# An antibody Fv against a bacterial DUF2442 domain

One aspartate in a helix of the target, a bacterial DUF2442 domain-containing protein, is held in three ways by the starting antibody: by a salt bridge, by packing and by a hydrogen bond between backbones.

Target: MRILNVMPLENHTLAVTFEDQMTRYCSIAEYLHQEVFAALVDPVAFAKVRNGGYFVEWENGADLSADTLFIDSRETPDIKA

Starting Fv: VH: EVQLQESGPSLVKPSQTLSLTCSVTGDSIAGLDLSWIRKFPGNKLEYMGYIDHKGRTSYHPSLKSRISITRDTSKNQYYLQLNSVTTEDTATYYCARYRAFYWGQGTSVTVSS VL: DIVLTQSPATLSVTPGDSVSLSCRASQSVGSYLHWYQQKSHESPRLLIKYAKTLESGIPSRFSGSGSGTDFTLSINSVETEDFGMYFCQQSYNSPYTFGGGTKLEIK

The two are predicted to dock like this:
């Protein structure tokens, strides 16, 4: 599914709006152990996420497919502080 | 809903190339990561490799010299080629989304003379 | 390669019994351990992702626990549709690998 919008939230969570106009919430915390994602622990780096249409991408070359974001997402945000 | 369907020959002769297709419906493969997995007689599973949403591939080291995974986004299809097959390549072959979370129906391939 | 060792190889039970299936990794895989069920003539079905997260549509009698090297799939009160093969799979490091499986069969 194509991504219409991506918005970085707290706790390494992305709000992702797909072409069906539904927004889902995907934590990337489990990816932070991987070398290319490790810099995203810094919330400033995490916030510099871009919509690539069929993926999201950060300045350091880390990327996640639209399918990954959908599979690892939930319909409601994890709001806990 | 995303659906995966494997297709190809059910019988291949030793030393030939096995060629399989994974046809995808319900979404564009431009945003998918796809794996090929096989199940041998005796219930042993082997993760053969994957192709990601940018067309980058990763292969099991034991297959690296003879495996190729490709895709055609305009046809919404993925392809597996396995060169120089032997009877030990007899298995059921599956395509699966992402880290093998969601599997196709599988296609049975026998390598025999 | 990360070797996943599943035990027991076969588990014979009566419907209504509660069971635990073991998967042990040769090195830490963190929480990148997933559980699948495969019944005769069917494709594998995801039950548990990331060690503990129940997949949508999977009955709540299934649960997963563990991290690092030792993982458990638990089935509370086995039903007749639960008989079949169970596989663990790690997605921590390439090549991704599967366990040898546990056959859950009727006693």
């Amino acid at each position: 599914m194509r991504i219409l919008n991506v918005m970085p939230l707290e706790n390494h969570t992305l709000a992702v709006t797909f072409e069906d106009q539904m927004t889902r919430y995907c934590s990337i915390a489990e990816y932070l152990h991987q070398e290319v994602f490790a810099a995203l622990v810094d919330p400033v780096a995490f916030a510099k996420v871009r919509n690539g249409g069929y993926f999201v991408e950060w300045e350091n070359g880390a990327d996640l497919s639209a399918d990954t974001l959908f599979i690892d997402s939930r319909e409601t945000p994890d709001i806990k502080a | 809903e995303v659906q995966l369907q494997e297709s190809g020959p059910s019988l291949v002769k030793p030393s030939q190339t096995l060629s399989l297709t994974c046809s995808v419906t319900g979404d564009s493969i431009a945003g998918l990561d796809l794996s090929w997995i096989r199940k041998f007689p005796g219930n042993k599973l082997e993760y053969m490799g994957y192709i990601d949403h940018k067309g980058r591939t990763s292969y099991h080291p034991s297959l690296k010299s003879r495996i190729s995974i490709t895709r055609d986004t305009s046809k919404n299809q993925y392809y597996l080629q396995l060169n120089s097959v032997t009877t030990e390549d007899t298995a059921t072959y599956y395509c699966a989304r992402y880290r093998a979370f969601y599997w196709g129906q599988g296609t049975s391939v026998t390598v025999s003379s | 390669d990360i070797v996943l060792t599943q035990s027991p190889a076969t588990l014979s039970v009566t419907p209504g019994d509660s069971v635990s299936l073991s998967c042990r990794a040769s090195q830490s895989v963190g929480s990148y351990l997933h559980w699948y069920q495969q019944k005769s003539h069917e494709s594998p079905r995801l039950l548990i992702k990331y060690a503990k997260t129940l997949e949508s549509g999977i009955p709540s009698r299934f649960s997963g626990s563990g991290s690092g090297t030792d993982f458990t799939l638990s089935i509370n009160s086995v039903e007749t549709e639960d008989f079949g093969m169970y596989f663990c799979q790690q997605s921590y490091n390439s090549p991704y690998t599967f366990g040898g499986g546990t056959k859950l069969e009727i006693k």

That aspartate is D67. Its helix also presents T68, I71 and D72, while strands supply F55, E57, D63 and S65. A second helix and the following loop offer E30, Y31 and H33.

Binder residues carry H: for the heavy chain or L: for the light, and target residues have no prefix. Numbering is sequential along each chain and follows no antibody scheme. All structures and outcomes here come from computation, not experiment. Each round alters the reference, meaning the best design so far, and is judged against it.

## Round 1: L:Y32I

L:Y32I is worth a look, because it greatly improves predicted binding. In CDR-L1, the tyrosine packs against E30 and H33 and hydrogen-bonds to H33 and the backbone of E30. Isoleucine keeps only the packing on E30, but H:H53 now reaches L64 and H:Y98 engages D72. Removing the ring may let the heavy chain settle more closely. The variant becomes the reference.

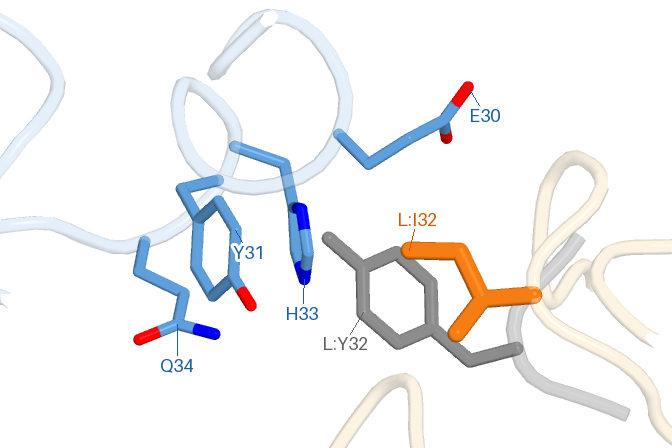
L:Y32I near E30, Y31, H33 and Q34, with the old side chain in gray, the new in orange and target residues in blue. The close-ups each come from a single predicted structure, whose polar contacts are dashed; the text counts only contacts that most of the models share.

## Round 2: H:K54F and H:Y98Q

If the binder is given H:K54F and H:Y98Q, it is predicted to bind far worse. H:K54 in CDR-H2 forms salt bridges with E57 and D63, which phenylalanine cannot do. H:Y98 in CDR-H3 hydrogen-bonds to Y31 and D72. No reliable pose emerges for the variant, so the lost charge pairing is only a plausible cause. The reference stands.

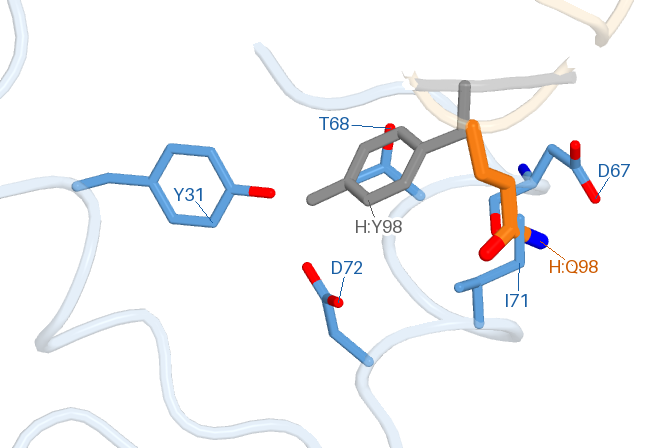
H:Y98Q among Y31, D67, T68, I71 and D72, with the variant overlaid on the earlier pose.

## Round 3: L:Y92N and L:N93D

Owing to L:Y92N and L:N93D, the modelled complex weakens. L:Y92 in CDR-L3 rests against H33 and hydrogen-bonds to it through its own backbone, whereas asparagine only grazes it. Next door, the aspartate loses the faint touch that L:N93 has with H33. The lost ring contact may matter most, though the changes are not separated. Neither is kept.

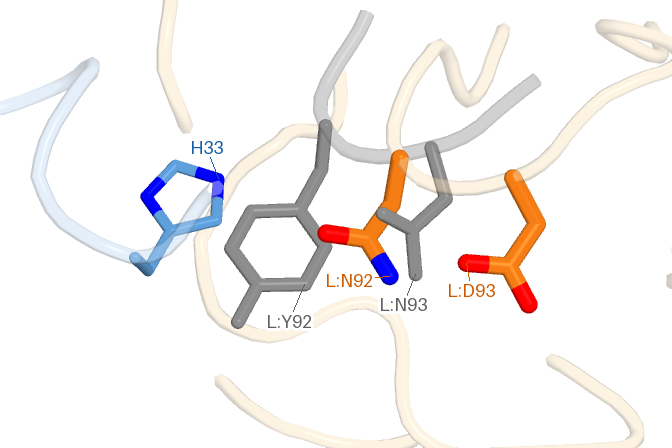
L:Y92N and L:N93D beside H33.

## Round 4: H:D27S and L:Y92G

Per the model, H:D27S with L:Y92G probably lowers affinity sharply. In CDR-H1, serine preserves the hydrogen bond to the backbone of M1 and removes a negative charge close to E19, which looks harmless. Glycine, however, lets go of H33, and L:I32 loses its packing on E30. Suspicion falls on the light chain change, and the pair is dropped.

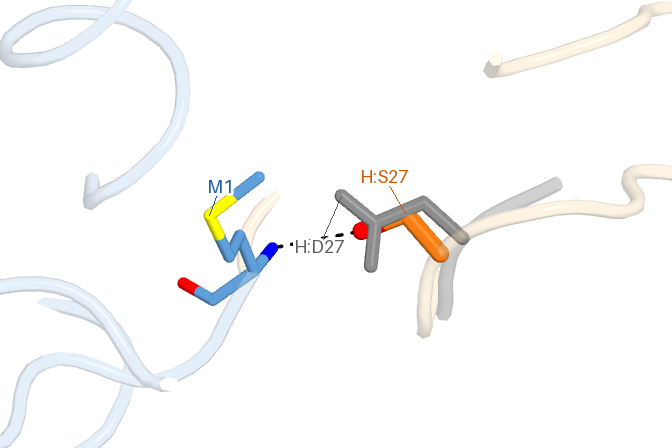
H:D27S beside M1.

## Round 5: H:R99W

Given H:R99W, the variant is expected to fall short of the reference. The CDR-H3 arginine packs against Y31, while tryptophan finds no lasting contact. A long, flexible side chain may reach Y31 where a rigid ring system cannot. The arginine stays.

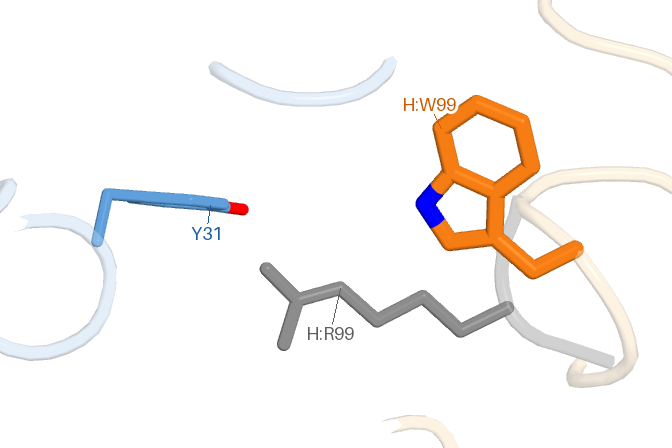
H:R99W near Y31.

## Round 6: H:L32V and L:Y92E

H:L32V with L:Y92E: a far worse binder, by prediction. The CDR-H1 leucine packs against D67, and valine has a shorter reach. Glutamate replaces the ring lying on H33 with a negative charge. Either could be costly, but the variant cannot be placed with confidence, so contacts do not settle the matter. Both are discarded.

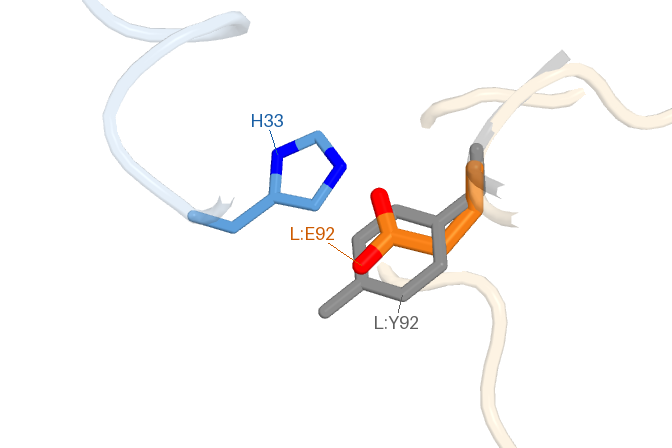
L:Y92E near H33, with the variant overlaid on the earlier pose.

## Round 7: H:A30R, H:L32M and L:I32S

The combination of H:A30R, H:L32M and L:I32S merits a look, because it improves predicted binding. In CDR-H1, arginine takes over the packing on Y54 and methionine that on D67. The light chain serine only brushes E30, and H:K54 stops packing on D63. The longer heavy chain residues may fit their partners better, but no new contact explains the gain. All three enter the reference.

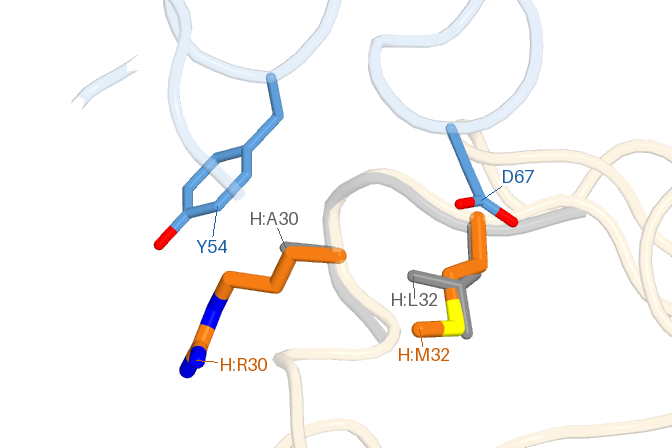
H:A30R and H:L32M beside Y54 and D67.

## Round 8: H:Y98Q and H:R99Y

With H:Y98Q and H:R99Y, the binder is predicted to bind worse. Glutamine still packs against T68 and I71 and adds a hydrogen bond to T68, but gives up the bonds to Y31 and D72. The new tyrosine, like tryptophan before it, makes no stable contact, forfeiting the arginine's hydrogen bond and packing with Y31. Losing both links to Y31 may explain the decline. The reference is unchanged.

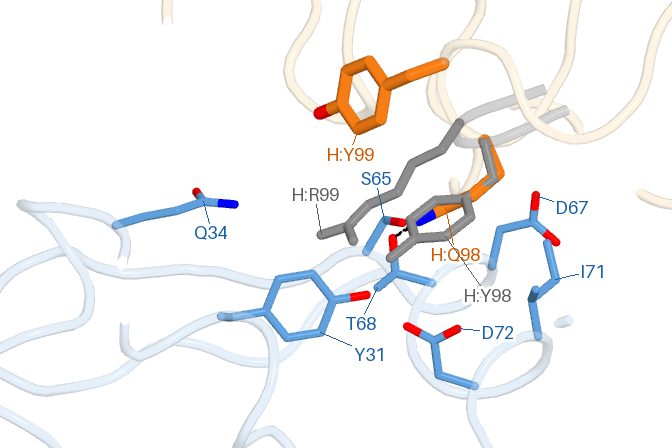
H:Y98Q and H:R99Y among Y31, D67, T68, I71 and D72.

## Round 9: H:G31M and L:S31Y

Owing to H:G31M and L:S31Y, the predicted complex weakens greatly. In CDR-H1, methionine keeps the glycine's backbone bond with D67 and adds packing on M1, R2, Y54 and A66, while H:D27 stops packing on M1. The CDR-L1 tyrosine bonds to E30 through its backbone, where serine has no regular partner. These added contacts do not explain the result, though they could reflect crowding. Neither change survives.

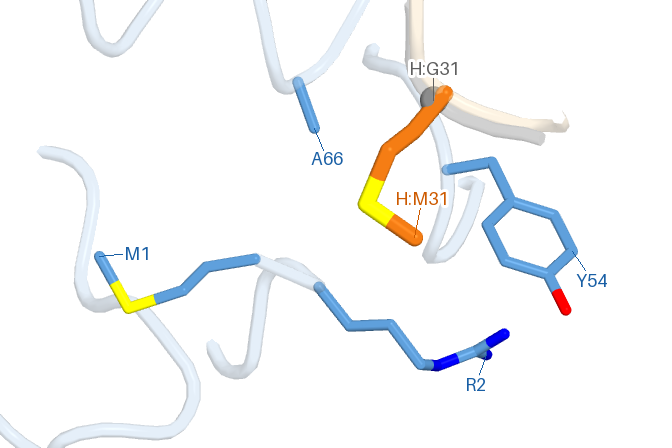
H:G31M among M1, R2, Y54 and A66.

## Round 10: H:R30L, H:H53R and L:Y92T

According to the model, H:R30L, H:H53R and L:Y92T together probably cut affinity steeply. They replace the residue packed on Y54, the ring on H33 and the CDR-H2 histidine, which lies against F55, L64 and S65 and hydrogen-bonds to D63. Arginine could pair with D63 but may fit that surface poorly. With no trustworthy pose, blame cannot be assigned, and the reference holds.

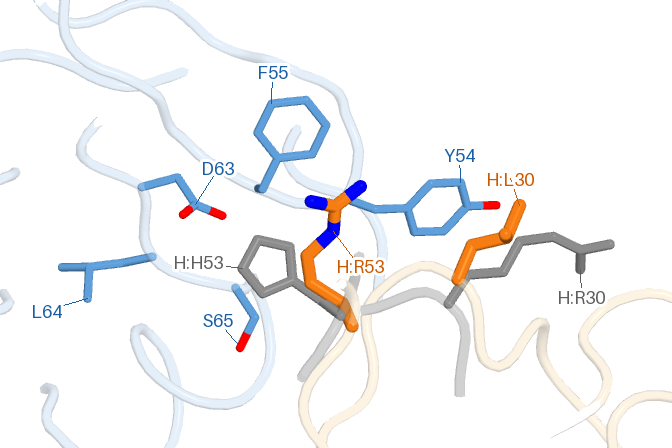
H:H53R and H:R30L near Y54, F55, D63, L64 and S65.

## Round 11: H:Y98D and L:S94F

Given H:Y98D and L:S94F, the variant is expected to surpass the reference. Like glutamine, aspartate packs on T68 and I71 and hydrogen-bonds to T68, losing the bonds to Y31 and D72. It also brings a like charge near D67. H:R99 stops packing on Y31 but hydrogen-bonds to it and forms a salt bridge with D72, which may compensate. Neither residue at L:94 in CDR-L3 steadily touches the target, so the source of the gain is unclear. Both changes are carried forward.

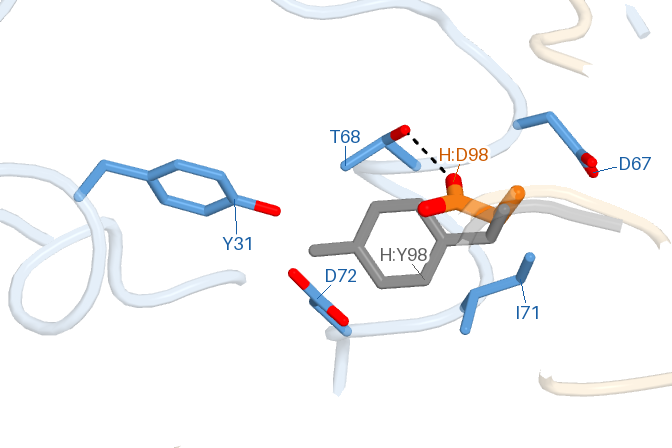
H:Y98D among Y31, D67, T68, I71 and D72.

## Round 12: H:G31T and L:S32L

H:G31T with L:S32L: a much poorer predicted binder, with no dependable pose. Threonine adds a branched side chain where the backbone meets D67, and leucine cannot make the hydrogen bond that L:S32 now forms with E30. Since the similar isoleucine does well at L:32, crowding at H:31 is the likelier inference. The pair is set aside.

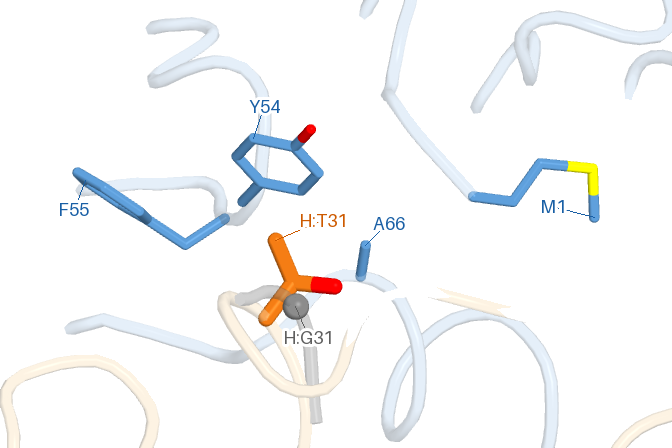
H:G31T near M1, Y54, F55 and A66, with the variant overlaid on the earlier pose.

## Round 13: L:S32N and L:Y50F

The pairing of L:S32N and L:Y50F is worth a look, because it severely impairs predicted binding. L:Y50 in CDR-L2 packs on E30 and D72 and hydrogen-bonds to D72. In the variant the pose shifts: phenylalanine lies against R24, F70 and I71, and asparagine bonds to the backbone of I71 instead of to E30. H:D27 also trades M1 for Y54. The lost polar contacts may be what hold the light chain in register. The reference is retained.

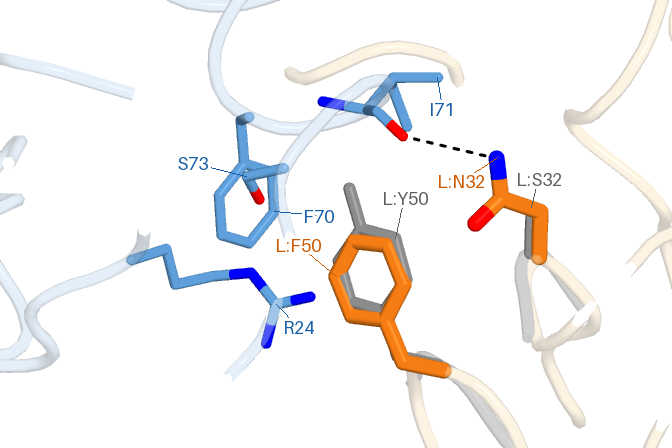
L:Y50F and L:S32N near R24, F70, I71 and S73, with the old binder overlaid on the new pose.

## Round 14: H:D33L

If the binder is given H:D33L, it is expected to bind far worse. The CDR-H1 aspartate hydrogen-bonds to S65 and T68. Leucine is similar in shape but cannot bond to either hydroxyl, and the model finds no convincing pose. A purely hydrocarbon side chain seems ill suited to this polar spot, and the aspartate remains.

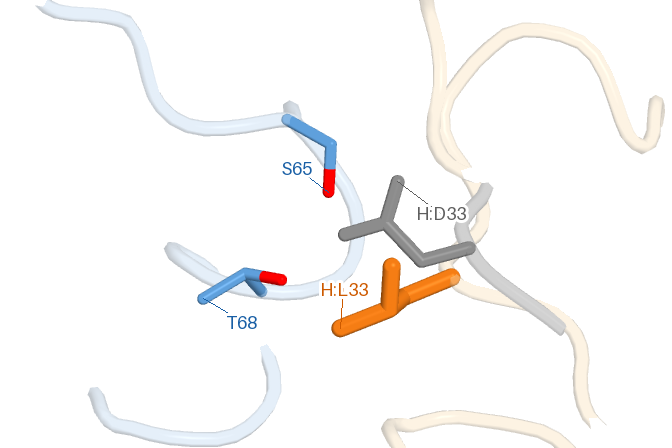
H:D33L near S65 and T68, with the variant overlaid on the earlier pose.

## Round 15: H:D33Y and L:Y50K

With H:D33Y and L:Y50K, the modelled complex stays about as strong as before. Tyrosine only skims S65 and T68, and L:S32 loses its bond to E30. Lysine, however, forms salt bridges with both E30 and D72, and H:R99 gains one with E30. The new charge pairs may offset the lost hydrogen bonds, so those at H:33 appear replaceable. The reference is not displaced.

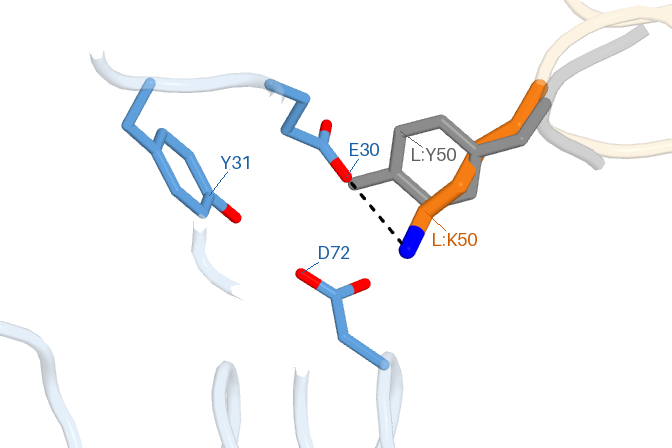
L:Y50K among E30, Y31 and D72.

## What the target wants from a binder

The best design comes from round 11 and differs from the start by H:A30R, H:L32M, H:Y98D, L:Y32S and L:S94F. It is predicted to bind far better, with a confidently modelled interface.

Final Fv: VH: EVQLQESGPSLVKPSQTLSLTCSVTGDSIRGMDLSWIRKFPGNKLEYMGYIDHKGRTSYHPSLKSRISITRDTSKNQYYLQLNSVTTEDTATYYCARDRAFYWGQGTSVTVSS VL: DIVLTQSPATLSVTPGDSVSLSCRASQSVGSSLHWYQQKSHESPRLLIKYAKTLESGIPSRFSGSGSGTDFTLSINSVETEDFGMYFCQQSYNFPYTFGGGTKLEIK

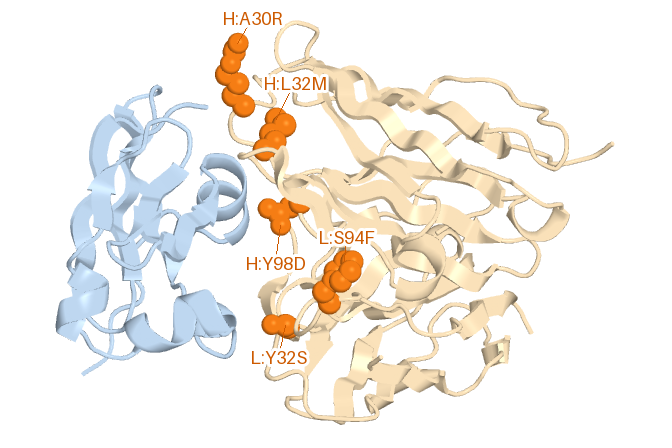
The whole final complex, with the target in pale blue, the binder in pale orange and side chains that differ from the start as orange spheres.

The predictions favor positive side chains facing the target's acids: H:K54 at E57 and D63, H:R56 at D63, H:R97 at D67 and H:R99 at D72. Around D67 they favor glycine at H:31, leucine or methionine at H:32, and aspartate at H:33 to bond with S65 and T68. Packing comes from H:R30 on Y54, H:H53 on the strands, and H:F101 and H:Y102 on I71, although the last two, like H:R56 and H:R97, are never varied. H:98 accommodates tyrosine or aspartate in designs that keep H:R99.

On the light chain, the predictions favor isoleucine or serine over tyrosine at L:32, a partner for D72 at L:50, and tyrosine at L:92 against H33. Every variant replacing that last ring fares worse, though each carries other changes too.

The clearest things to avoid, each tested alone, are tryptophan at H:99 and leucine at H:33. Added bulk at H:31 and loss of the charge at H:54 are also suspect, on evidence from combined changes.